Side-chain preferences of a minibinder against an Mth938-like domain-containing protein

The target sequence, from a Rhodospirillales Mth938-like domain-containing protein: MDITPRPGAGKQLITSYGDGGFKISGKRYEGSLLVFPNRTHPWPVVTLGDVSLDSLMPVTRTEEGVRLLIVGCGRQFSPTPLAMQQALFKLGVALEWMDTGAACRTYNVLVLEGREVAAALLAVN

The starting 63-residue minibinder: NPNSPAGRAARHRRLFILSLAYADRRAKRKMRARGWKPSELGPEPQALFRAVFAQTRLAILRE

The site centres on a helical stretch of the target from Ala102 to Glu113, flanked by strand residues including Thr15, Tyr17 and Glu96. The binder meets it with two helices and the loop between them. Every structure and binding effect here is computed, with none measured.

1. Glu40Asp shortens a binder loop residue that only grazes target Thr15 and Ser16. Predicted binding holds, and the starting design remains the current lead. Asp40 just brushes Thr15, so side-chain length probably matters little at this edge.

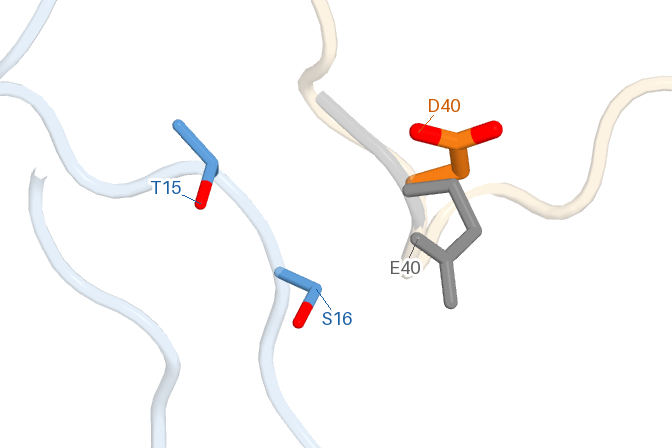
Glu40Asp near target Thr15 and Ser16, with the old side chain gray, the new one orange and target residues blue. Each close-up shows one of several predicted models, with close polar atoms joined by dashes; the text follows the consensus of the predictions, so the two can differ.

2. Leu41Ser changes a loop residue that nestles against target Ile14, Thr15, Cys104 and Arg105 and shares a backbone hydrogen bond with Thr15. Against the current lead, it likely loses heavily on binding. The variant cannot be placed reliably on the target. Serine could still make the backbone bond, which suggests that leucine's nonpolar bulk anchors the loop.

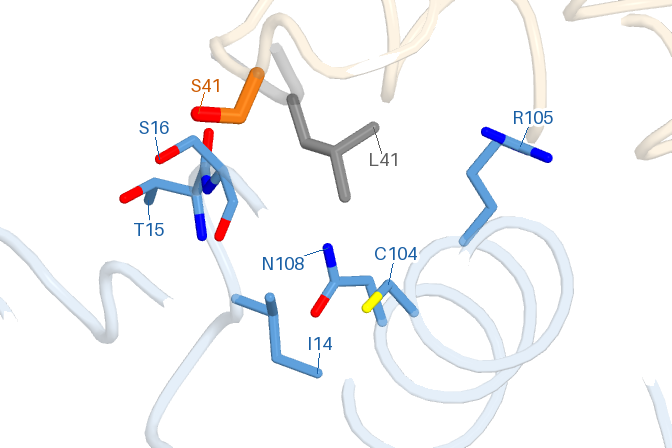
Leu41Ser overlaid on the earlier pose, among target Ile14, Thr15, Cys104 and Arg105.

3. Leu41Phe puts an aromatic ring in place of that same leucine. This variant is predicted to be a weaker binder than the current lead. Phe41 keeps leucine's partners and adds target Tyr17, so lost contacts are not the explanation. Perhaps the rigid ring fits less comfortably than a branched aliphatic chain.

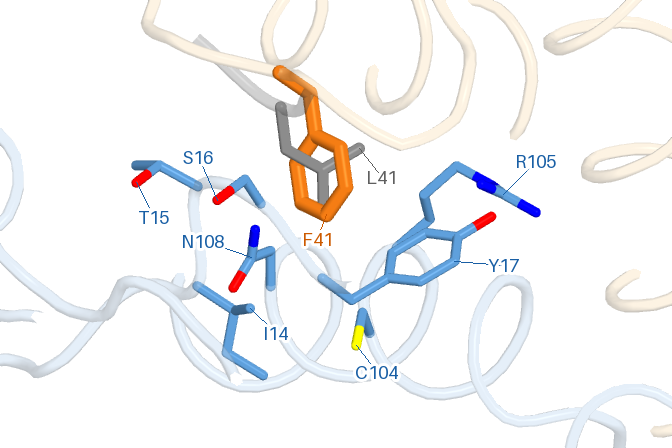
Leu41Phe with target Ile14, Thr15, Tyr17, Cys104 and Arg105.

4. Phe16Ile, in the binder's first helix, replaces a ring resting on target Leu110. Versus the current lead, the variant is probably the weaker binder. Ile16 makes no consistent target contact, presumably because it lacks the reach of phenylalanine.

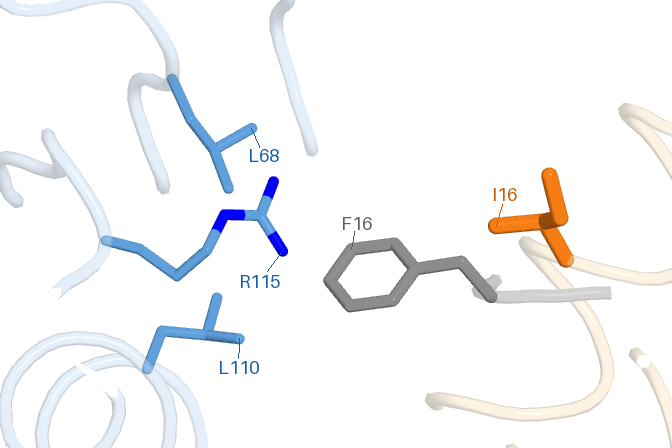
Phe16Ile with target Leu68, Leu110 and Arg115.

5. Leu20Lys puts a charge on the first helix where leucine lies against target Thr106. Modelled binding worsens. Lys20 keeps that contact and forms a salt bridge with target Glu96, but the pairing may not repay the cost of stripping water from the charges.

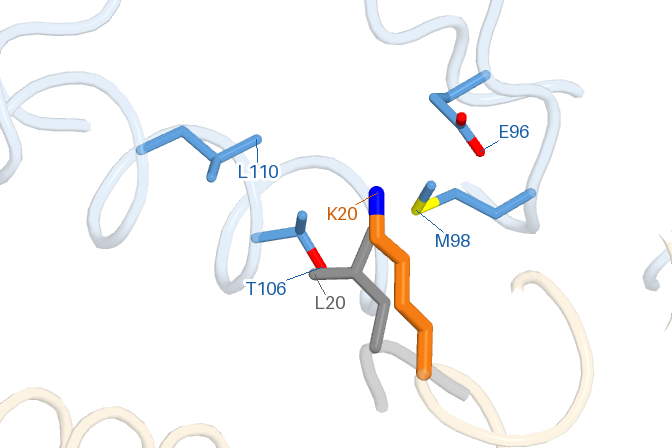
Leu20Lys with target Glu96, Met98, Thr106 and Leu110.

6. Asp24Gln and Arg50Phe come together. On the first helix, Asp24 touches target Ala102 and forms a salt bridge with Arg105; on the second, Arg50 leans on target Leu112. The pair likely loses to the current lead on binding. Gln24 hydrogen-bonds to target Arg105, Thr106 and the Ala102 backbone, while Phe50 covers target Val109 and Leu112. Neutral hydrogen bonds may be a poor substitute for the salt bridge, though neither mutation is tested alone.

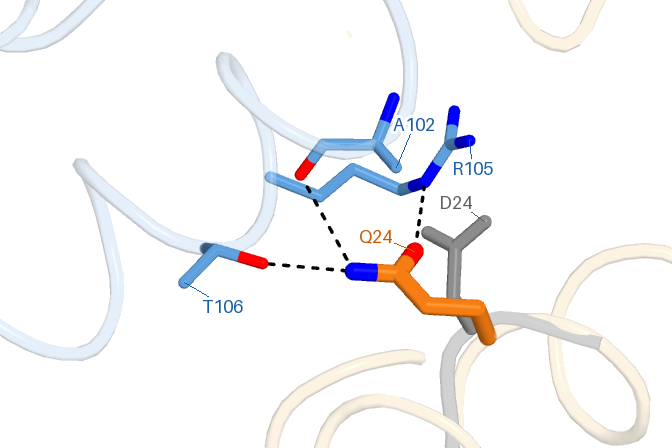
Asp24Gln with target Ala102, Arg105 and Thr106.

7. Pro38Thr alters a loop residue whose backbone hydrogen-bonds to target Arg105. In predicted binding, the variant is about level with the current lead, and it is not kept. Thr38 makes the same bond, which plausibly explains why the swap is tolerated.

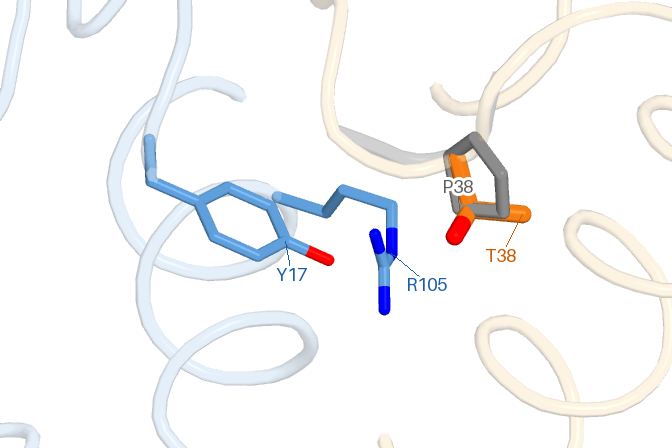
Pro38Thr with target Tyr17 and Arg105.

8. Ile17Ser replaces a nonpolar first-helix side chain pressed against target Glu96. Versus the current lead, this is probably a far stronger binder, and it becomes the new lead. Ser17 hydrogen-bonds to Glu96, binder Leu20 now also reaches Glu96, and binder Arg13 settles on target Phe89. A small hydroxyl group likely suits the carboxylate better than hydrocarbon does and lets the helix sit closer.

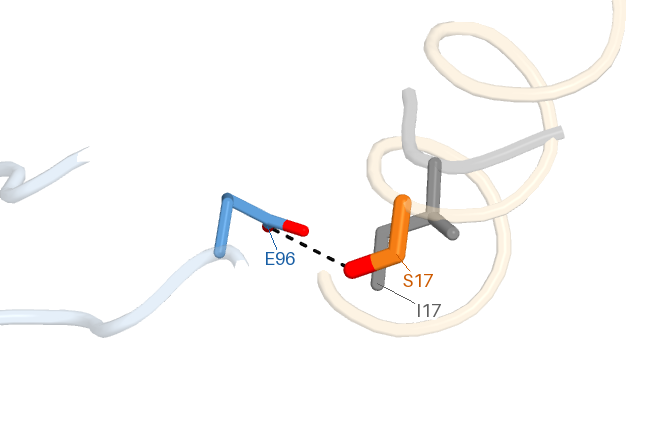
Ile17Ser beside target Glu96.

9. Phe53Ile removes a second-helix ring that spans target Val109 and Leu110. Computed binding worsens sharply. Ile53 reaches only Val109, suggesting that this hydrophobic patch needs the broader cover of the ring.

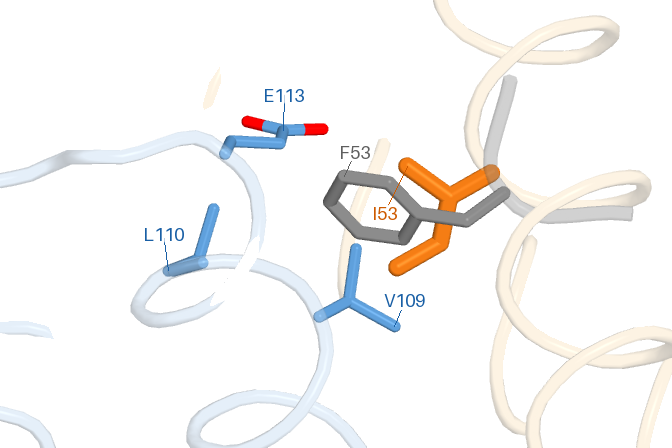
Phe53Ile with target Val109, Leu110 and Glu113.

10. Ser17Tyr enlarges the binder's hydrogen-bond partner for target Glu96. Against the current lead, it likely loses on binding by a wide margin. The tyrosine lies against target Leu68 and Glu96 without the hydrogen bond, and binder Arg13 leaves target Phe89. As with isoleucine, bulk here seems to keep the helix from seating well.

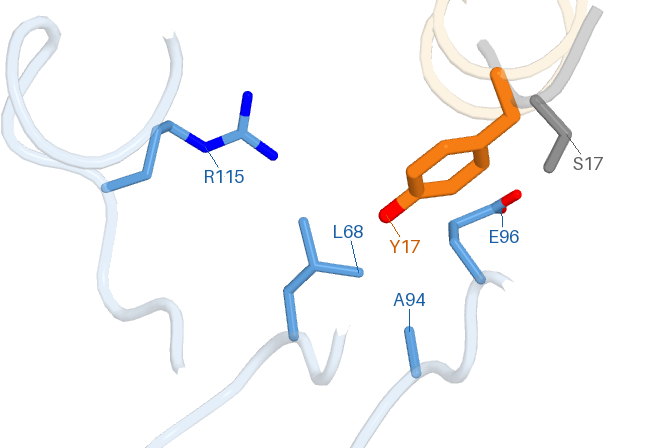
Ser17Tyr with target Leu68, Ala94, Glu96 and Arg115.

11. Arg50Glu reverses the charge of the binder residue lying on target Leu112. The variant is expected to bind much like the current lead, so arginine stays. Glu50 still touches Leu112, a contact that probably depends on the side chain's carbon stem more than its charged tip.

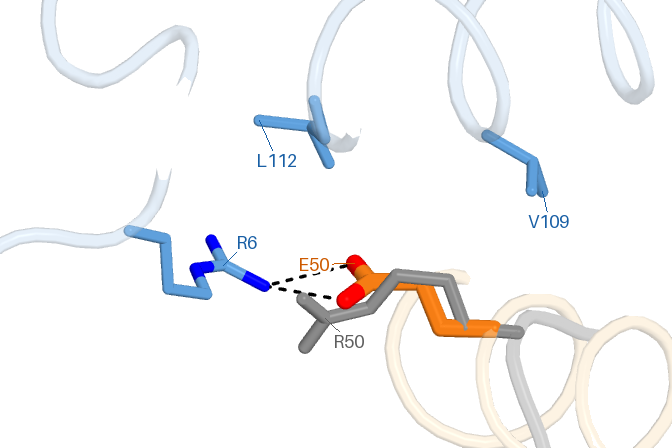
Arg50Glu with target Arg6, Val109 and Leu112.

12. Arg62Gly removes a side chain near the binder's C-terminus that has no lasting contact with the target. The variant is probably a stronger binder than the current lead, and it is carried forward. Gly62 makes no lasting contact either, so the interface does not explain the gain.

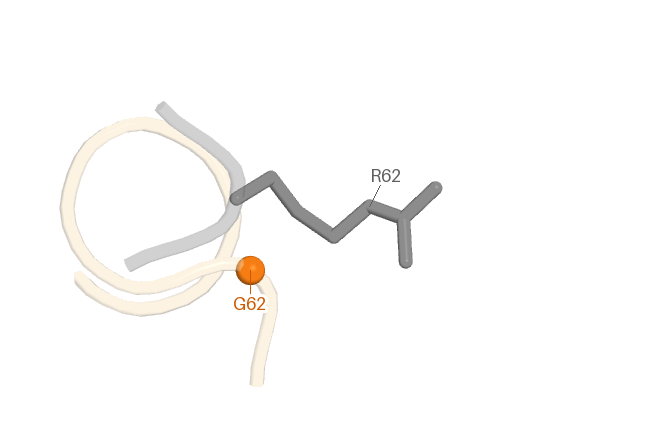
Arg62Gly, with no target residue near enough to draw.

13. Met31Arg changes a first-helix residue that only skims target Arg105. Predicted binding falls steeply, and no dependable bound arrangement emerges. Repulsion is a plausible cause, since Arg105 already has binder Lys28 close by.

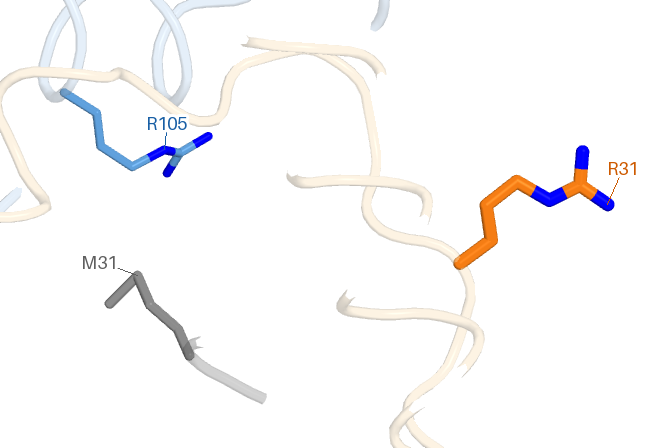
Met31Arg overlaid on the earlier pose, near target Arg105.

14. Asp24Tyr and Arg50Trp put large aromatics in place of the binder's salt bridge to target Arg105 and its contact with target Leu112. Against the current lead, the pair likely loses badly on binding. The modelled complex is too uncertain to assign contacts. The missing acid, the added bulk or both could be responsible.

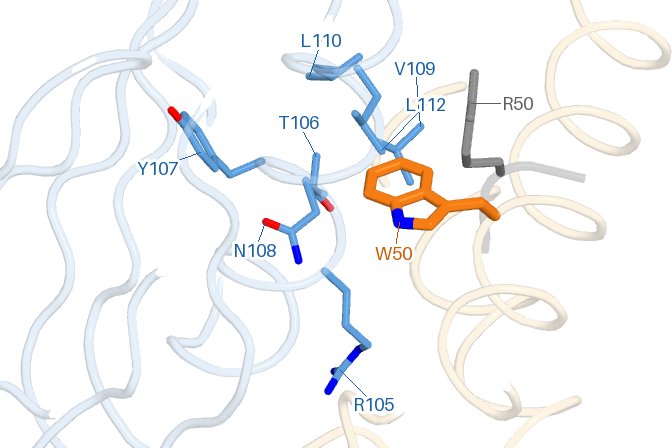
Arg50Trp overlaid on the earlier pose, near target residues including Asn108, Val109 and Leu112.

15. Asp24Trp changes only the aspartate that sits on target Ala102 and pairs with Arg105. This variant is predicted to be a much weaker binder than the current lead. Trp24 lies across target Gly101, Ala102 and Arg105 with no salt bridge. Some contacts appear elsewhere, but binder Lys28 leaves Arg105 and binder Ser39 loses its backbone bond to target Tyr17. All the variants at position 24 are consistent with a need for a compact acid.

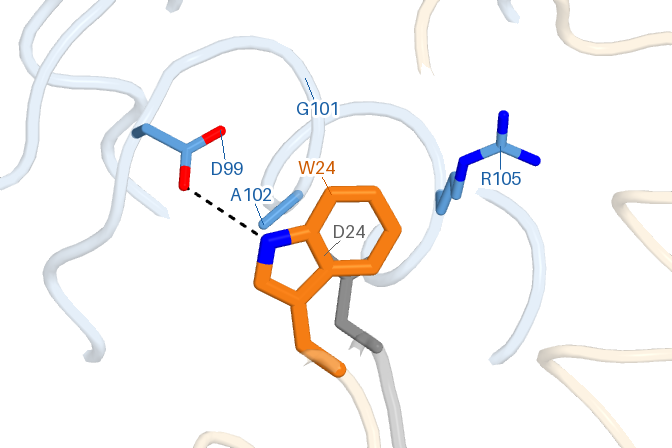
Asp24Trp with target Asp99, Gly101, Ala102 and Arg105.

16. Lys28Asp and Pro38Phe change two binder neighbours of target Arg105: the lysine lies against it despite their like charges, and the proline bonds to it through the backbone. Versus the current lead, the variant is probably far weaker. Asp28 gains a salt bridge to Arg105, while Phe38 meets target Tyr17 and Cys104 but gives up the backbone bond. Since threonine keeps that bond and is tolerated, the ring may be displacing the loop, though Asp28 could also be at fault.

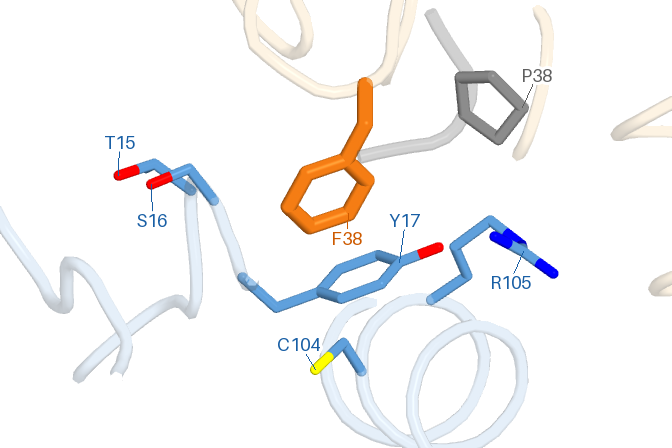
Pro38Phe with target residues including Tyr17, Cys104 and Arg105.

17. Gln46Val and Phe49Ile both fall on the second helix. Gln46 hydrogen-bonds to target Asn108 and touches Leu112, and Phe49 rests on target Arg105. Predicted binding improves, and both mutations are kept. Val46 only grazes Asn108 and Leu112, while Ile49 stays on Arg105. These contacts offer no clear reason for the gain, and neither mutation can be credited alone.

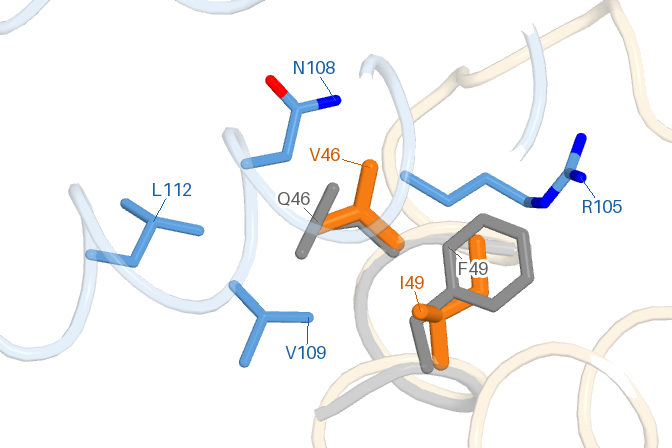
Gln46Val and Phe49Ile with target Arg105, Asn108, Val109 and Leu112.

The best design overall carries Ile17Ser, Gln46Val, Phe49Ile and Arg62Gly. It has a confidently modelled interface and is predicted to bind far better than the start.

Its sequence: NPNSPAGRAARHRRLFSLSLAYADRRAKRKMRARGWKPSELGPEPVALIRAVFAQTRLAILGE

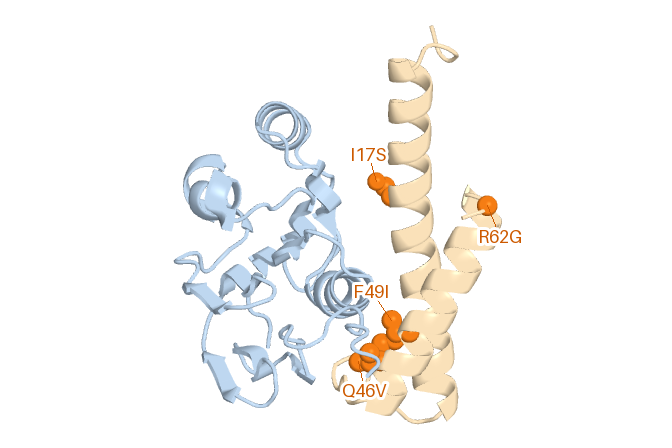
The final complex, with the target pale blue, the binder pale orange and side chains that differ from the start as orange spheres.

On the binder's first helix, the predictions favor a small hydrogen-bonding residue at 17 facing target Glu96, and aspartate at 24 paired with target Arg105. Leucine is preferred to lysine at 20, and phenylalanine to isoleucine at 16, although Phe16 is not among the final design's main contacts. In the loop, they favor leucine at 41, with the backbone bonds from positions 38, 39 and 41 intact. On the second helix, they favor phenylalanine at 53 over target Val109, along with the combination of valine at 46 and isoleucine at 49. Position 50 accepts either charge.

The predictions argue against bulk at binder positions 17 and 24, a much smaller or an aromatic residue at 41, and added positive charge at 20 or 31. Extra contacts alone are a poor guide, since several variants gain them and are still predicted to bind more weakly.